User: The target is ribosomal silencing factor RsfS from Leptospira: MNPTHKQNPSTEDILRIIRDIMTDKKCEEVSILNLESVNSYLSYFVICTVNSAVQANAVAREVRKTLKEYKLSHKETDKTGTSATSGWTLLDFGEIIVHIMTPEKREYYNLDRLWRDAKRIEL

The starting design is a 64-residue minibinder: SNMRLMTALVMAAFDLLKEYGMTAKEIKAEVAKQLGLGEDEQSQRILKEFEKIIKRIQKVVAEQ

Modelled complex:
């Protein structure tokens, strides 16, 4: 079995897997935020910028597929956060929330500025 | 989970502030009403954390 099917990956392993998928799919402005120090209900955000619905769907599909091999897919993501007009896809993997956003939506919600005092994780 | 709930509330607060011009008090009240958050300790803890986030959002929006 290749490394992507290892049992019990650490949170860091999962974050690295998501980052690598985003990089492979040519996402821009990939940020990993540890929010544990700034809010008691939030843990990790992984945020990327995409420039088309096709790119957004490709990223989302690959992330869901890959993390499912680690038994990390949770059922509340069937809505997947995408309305046809939103430009924002949200994937919920428990302690990790993935945000796949167009440039317009990334500026609108401005999560990077909202959480500028959160720890940024460099992998 | 509480993480998904809080994330959804952050996004809703941006929408309510930017699209509807709601105040922090109005946003907190509307969210409490829609989610049935009452006077119990857990509901009040959630609302307190959410209020902190609403204040952050107001600052970010004012900077735009």
């Amino acid at each position: 079995m290749n490394p992507t099917h290892k049992q019990n990956p650490s949170t860091e392993d999962i974050l690295r897997i998501i980052r690598d998928i985003m990089t492979d799919k040519k996402c821009e402005e990939v940020s990993i935020l540890n929010l544990e120090s700034v809010n008691s209900y939030l843990s990790y955000f992984v945020i990327c910028t995409v420039n088309s619905a096709v790119q957004a769907n490709a990223v989302a599909r690959e992330v869901r597929k890959t993390l499912k091999e680690y038994k990390l897919s949770h059922k509340e993501t069937d809505k997947t956060g995408t309305s046809a007009t939103s430009g924002w896809t949200l994937l919920d993997f428990g302690e990790i929330i993935v945000h796949i956003m167009t440039p317009e939506k990334r500026e609108y919600y401005n999560l990077d500025r909202l959480w500028r005092d959160a720890k940024r994780i460099e992998l | 989970s509480n993480m998904r709930l809080m994330t959804a509330l952050v996004m809703a607060a941006f929408d309510l502030l930017k699209e509807y011009g709601m105040t922090a008090k109005e946003i907190k009240a509307e969210v409490a009403k829609q989610l049935g958050l009452g006077e119990d300790e857990q509901s009040q803890r959630i609302l307190k954390e959410f209020e902190k986030i609403i204040k952050r959002i107001q600052k970010v929006v004012a900077e735009q």

Where does it sit?

Advisor: The binder's helix 1 runs from the target's loop residues Y41 and L42, across strand residues including F45, W88 and I97, to Y108 and Y109 in a helix. Binder helix 3 also meets target Y41, then extends along R113 to D117. All structures here are computer models, and the effects on binding are predicted from them rather than measured.

User: What does M to Q at position 3 of the binder do?

Advisor: M3, in helix 1, nestles against target L42, S43, Y44, F45, E95 and I97. The mutation is predicted to be tolerated. Q3 gives up packing on Y44 and F45 but hydrogen-bonds to the nearby target backbone, which may compensate. The start remains the best design so far.

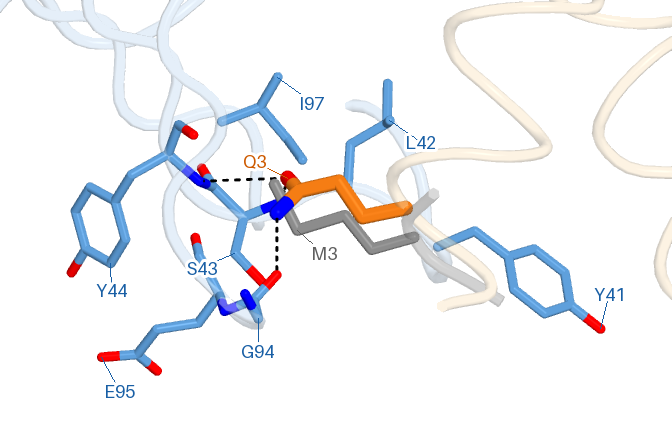
M to Q at position 3 near target L42, S43 and I97, with the old side chain gray, the new one orange and target residues blue. Dashes in these pictures mark polar contacts in a single prediction; a bond that most other predictions lack is treated as absent in the text.

User: What about combining M to D at position 6, M to A at 11, D to Q at 15 and K to V at 18?

Advisor: Along helix 1, M6 touches target Y41 and L42, and M11 touches W88, Y109 and L111. D15 hydrogen-bonds to target Y108 and Y109, and K18 to the Y108 backbone. This mutant is predicted to be severely damaging and is dropped. It cannot be placed reliably, so its contacts are unknown, though lost hydrophobic packing plausibly contributes.

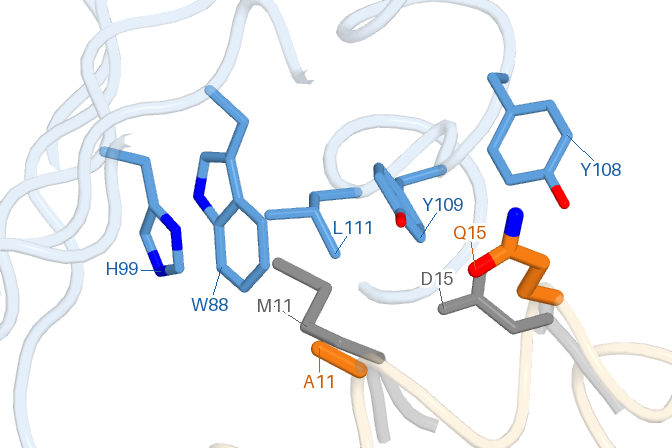
D to Q at position 15 and M to A at 11, laid onto the earlier pose near target W88, Y108 and Y109.

User: And K to M at position 18?

Advisor: K18 lies against target Y108 and bonds to its backbone. The swap is predicted to be tolerated, without gain, so K18 stays. Methionine loses the bond but keeps the packing, suggesting that this position needs no charge.

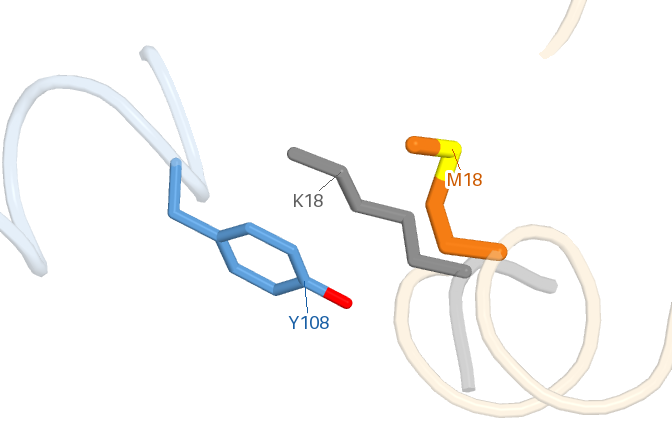
K to M at position 18 beside target Y108.

User: How does M to L at position 6 fare?

Advisor: M6 rests on target Y41 and L42. Leucine is predicted to be tolerated but is not adopted. It covers the same residues, which apparently suffices here, although binder T7 loses contact with target F45.

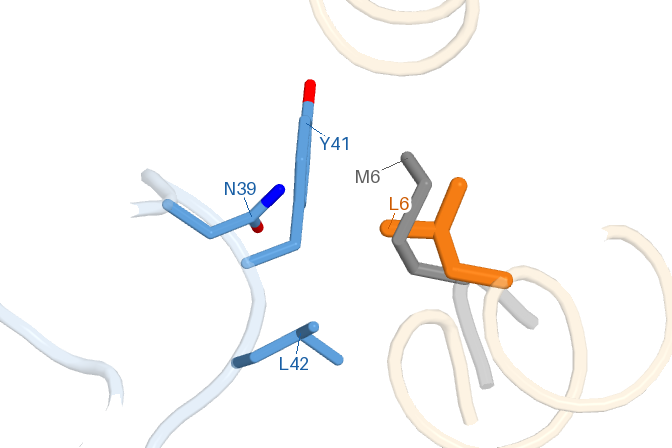
M to L at position 6 near target Y41 and L42.

User: What about Q to E at position 42?

Advisor: Binder Q42, in helix 3, has no consistent partner on the target. The change is predicted to be neutral and is left out. E42 only grazes target Y41, probably too lightly to matter.

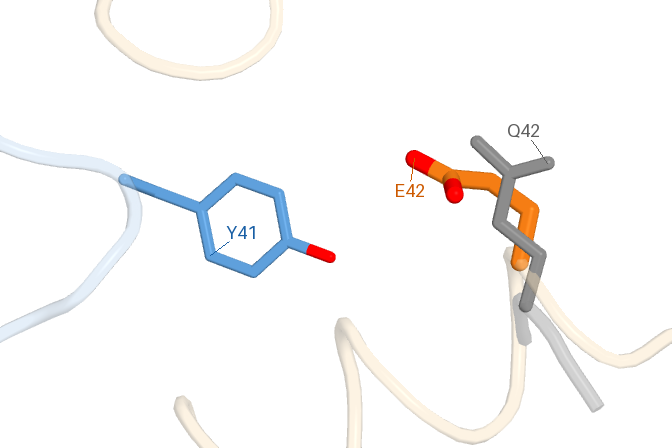
Q to E at position 42 near target Y41.

User: And R to K at position 45?

Advisor: Binder R45, also in helix 3, just brushes target Y41. Lysine is predicted to be tolerated, and the best design so far stands. The same charge and glancing contact likely explain the tie.

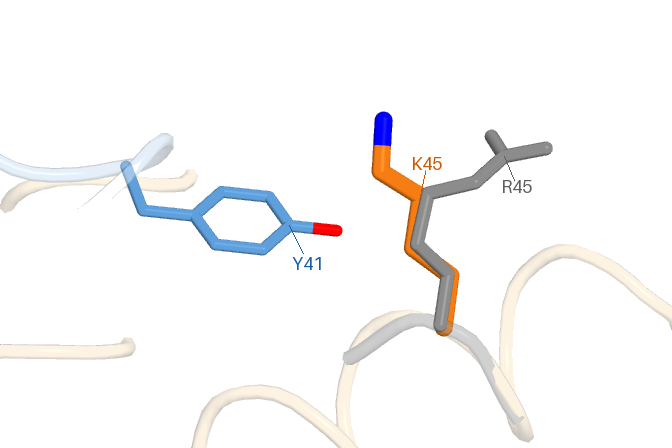
R to K at position 45 near target Y41.

User: What happens with I to M at position 46?

Advisor: I46 leans on target Y41 from helix 3. This mutation is predicted to be advantageous and is carried forward. M46 keeps the packing and adds a hydrogen bond from its own backbone to Y41, while the backbone of binder E49 bonds to target N39. An unbranched side chain may let the helix settle against this loop.

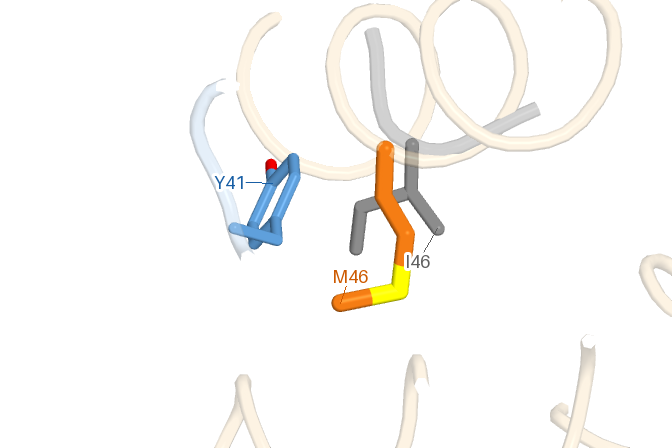
I to M at position 46 beside target Y41.

User: How about M to A at position 3?

Advisor: M3 fills the target patch around L42, F45 and I97. Shortening it is predicted to be damaging, so M3 stays. Alanine reaches only I97, and the lost packing is a likely cause.

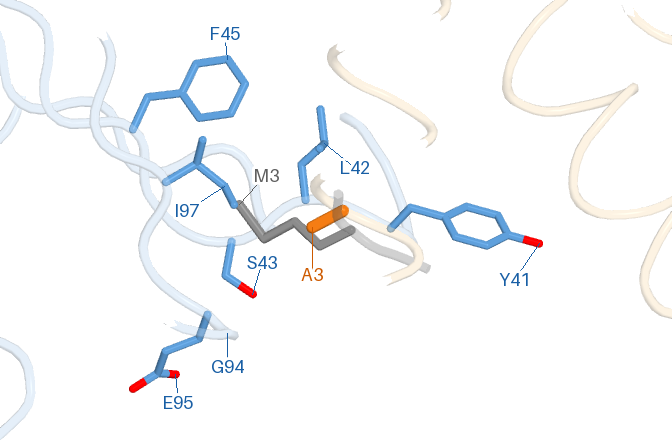
M to A at position 3 near target L42, F45 and I97.

User: What does M to L at position 6 do with M46 present?

Advisor: M6 still sits on target Y41 and L42. This time leucine is predicted to be damaging and is rejected. It touches both, but binder T7 again loses target F45, and the bonds from binder M46 to Y41 and K18 to Y108 disappear. Positions 6 and 46 share Y41, so their shapes may be coupled.

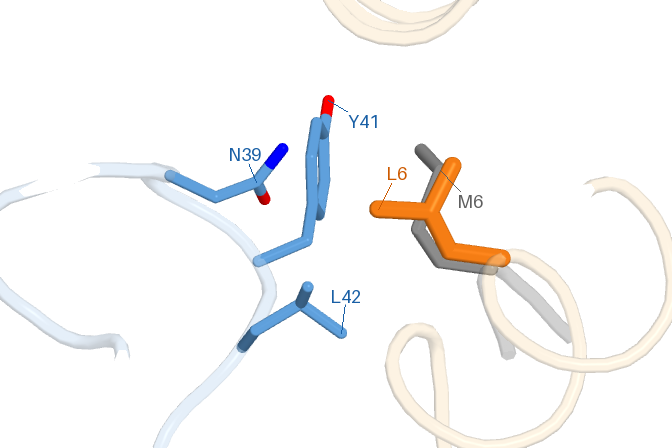
M to L at position 6 near target N39, Y41 and L42.

User: Take V to A at position 10, M to Q at 46, I to V at 57 and V to E at 60 together.

Advisor: V10 skims target L114, M46 holds Y41, I57 touches L114, and V60 meets N110, R113 and L114. The set is predicted to be highly damaging and is discarded. V57 still reaches L114, and E60 gains salt bridges to R113 and R116, but A10 and Q46 make no lasting contact. Losing the grip on Y41 may outweigh the new charge pairs, though no mutation is isolated.

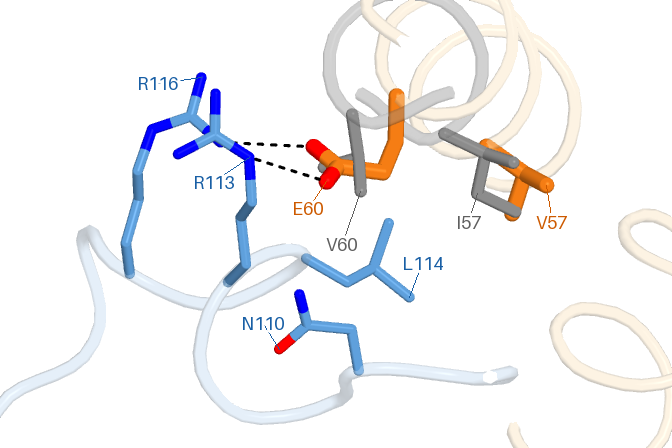
V to E at position 60 and I to V at 57 near target R113, L114 and R116.

User: What about A to L at position 8?

Advisor: A8, in helix 1, makes no regular contact with the target. Leucine is predicted to be advantageous and joins the best design so far. It lightly touches target W88 and L90, perhaps extending the hydrophobic face, though such faint contacts explain little.

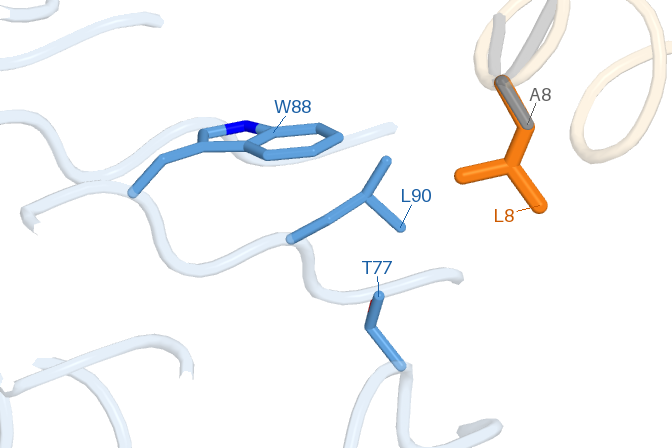
A to L at position 8 near target T77, W88 and L90.

User: And M to A at position 3, now alongside L8?

Advisor: M3 still spans target L42 to F45, plus E95 and I97. Here alanine is predicted to be tolerated, though it is not kept. As before, A3 touches only I97 and binder S1 gains a hydrogen bond to target D92, so these contacts do not explain the milder result.

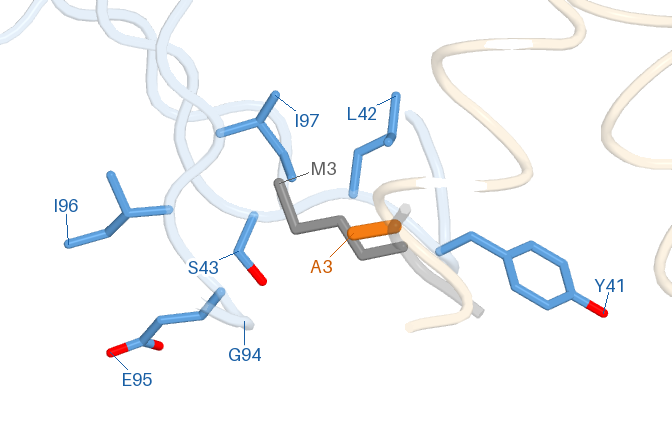
M to A at position 3 near target L42, E95 and I97.

User: What does D to E at position 15 do?

Advisor: D15 hydrogen-bonds to target Y108 and Y109. The longer acid is predicted to be tolerated, with no gain, so D15 remains. E15 keeps the Y109 bond and lies against Y108 instead, apparently an even trade.

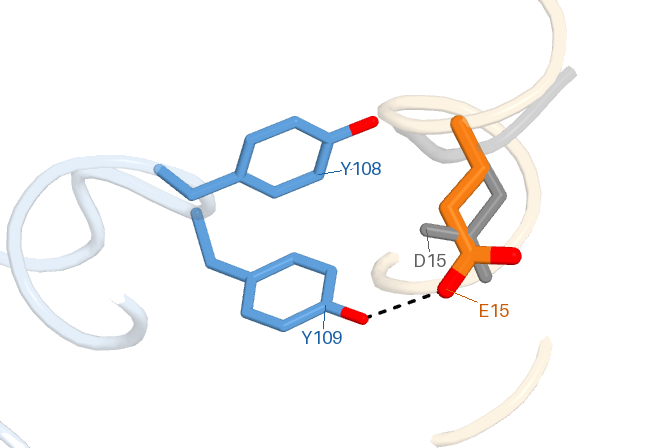
D to E at position 15 beside target Y108 and Y109.

User: How about N to L at position 2, M to A at 3, V to I at 10 and A to G at 13?

Advisor: In helix 1, N2 touches target Y41, M3 fills its broad patch, V10 grazes L114, and A13 has no stable partner. Together the mutations are predicted to be advantageous, and all are carried forward. L2 lies on Y41, A3 on I97, and I10 brushes L42, L114 and W115, while G13 stays clear. Binder S1 bonds to target D92 through both backbone and side chain. Those bonds and the greasier residues at 2 and 10 may help, but no single mutation can take the credit.

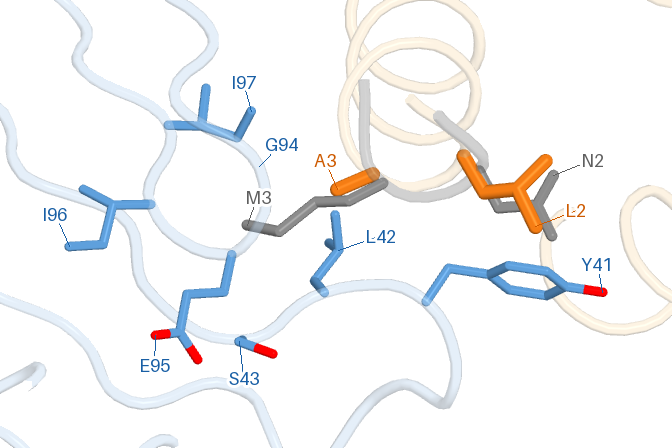
M to A at position 3 and N to L at 2 near target Y41, L42 and I97.

User: And M to T at position 11?

Advisor: M11 reaches in among target W88, Y109 and L111. Threonine is predicted to be severely damaging, so M11 stays. T11 still touches W88 and Y109 but misses L111. A short, polar, branched side chain probably underfills this hydrophobic pocket.

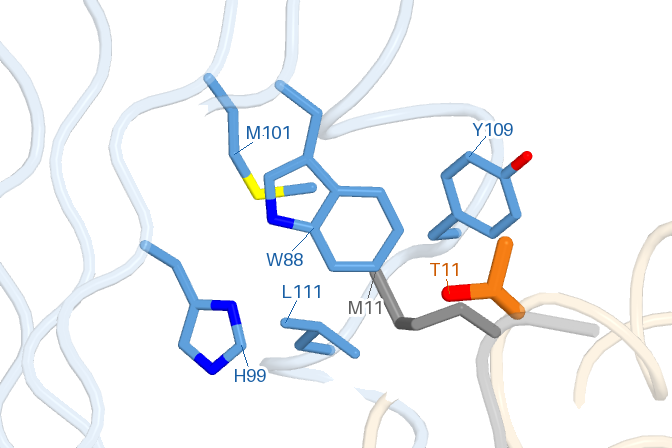
M to T at position 11 near target W88, Y109 and L111.

User: What about K to L at position 18, E to Y at 19, R to F at 56 and E to D at 63?

Advisor: K18 and E19 hydrogen-bond to target Y108. From helix 3, R56 lies on target L114 and W115, bonds to the L114 backbone and pairs with D117, while E63 pairs with R113 and R116. The mutant is predicted to be strongly damaging and is set aside. L18 still rests on Y108, but the other new residues make only glancing contact. The vanished hydrogen bonds and salt bridges are the likely cost, though their shares cannot be separated.

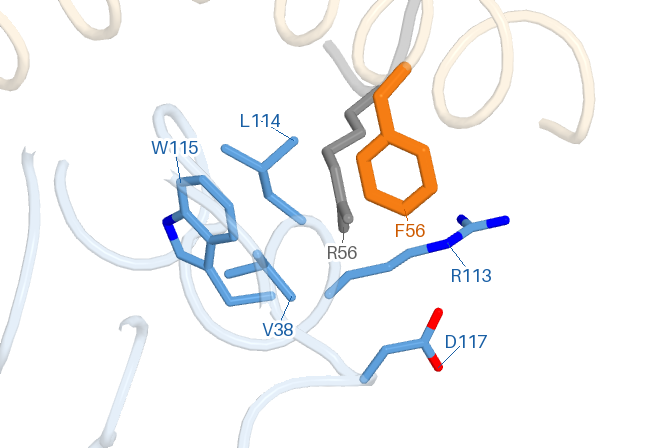
R to F at position 56 near target L114, W115 and D117.

User: What does K to Y at position 18 do?

Advisor: K18 lies along target Y108 and bonds to its backbone. Tyrosine is predicted to be advantageous and is kept. It preserves both interactions, although binder E19 loses its bond to Y108. An aromatic ring may fit against Y108 better than flexible lysine or methionine does.

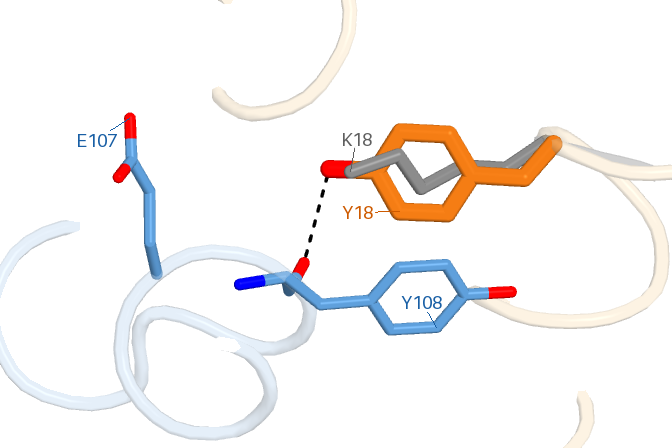
K to Y at position 18 beside target E107 and Y108.

User: Which design is best overall?

Advisor: It is the mutant carrying Y18: SLARLMTLLIMAGFDLLYEYGMTAKEIKAEVAKQLGLGEDEQSQRMLKEFEKIIKRIQKVVAEQ

It also retains L2, A3, L8, I10, G13 and M46. Together these mutations are predicted to be highly advantageous over the start, and the interface is modelled with confidence.

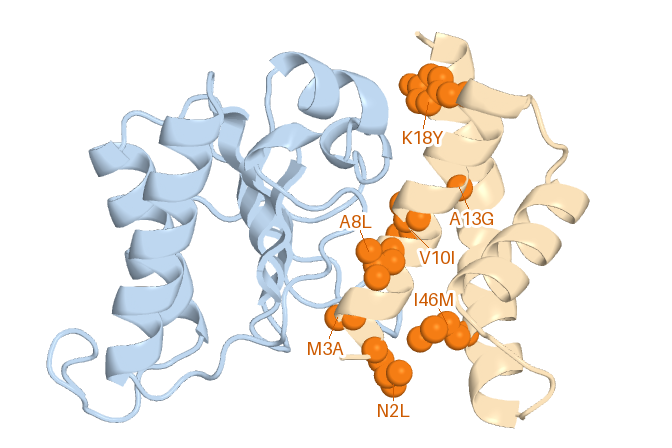
The final complex, with the target pale blue, the binder pale orange and side chains that differ from the start as orange spheres.

User: What does this target want from a binder?

Advisor: The predictions favor a long hydrophobic side chain at binder position 11, reaching target W88, Y109 and L111, with leucine nearby at 8. Target Y108 and Y109 suit an acid at binder position 15 and tyrosine at 18. Around target Y41, methionines at 6 and 46 are favored together. Position 3 depends on context: alanine can be costly, yet it fits in the company of L2, L8, I10 and G13.

Along helix 3, the models favor keeping hydrophobic I53 and V60 against target L114, with R56 facing target D117 and E63 facing R113 and R116, although this rests on contacts and combined mutants. They argue against shortening position 11, and against combinations that put polar residues at 6 or 46 or strip away those salt bridges.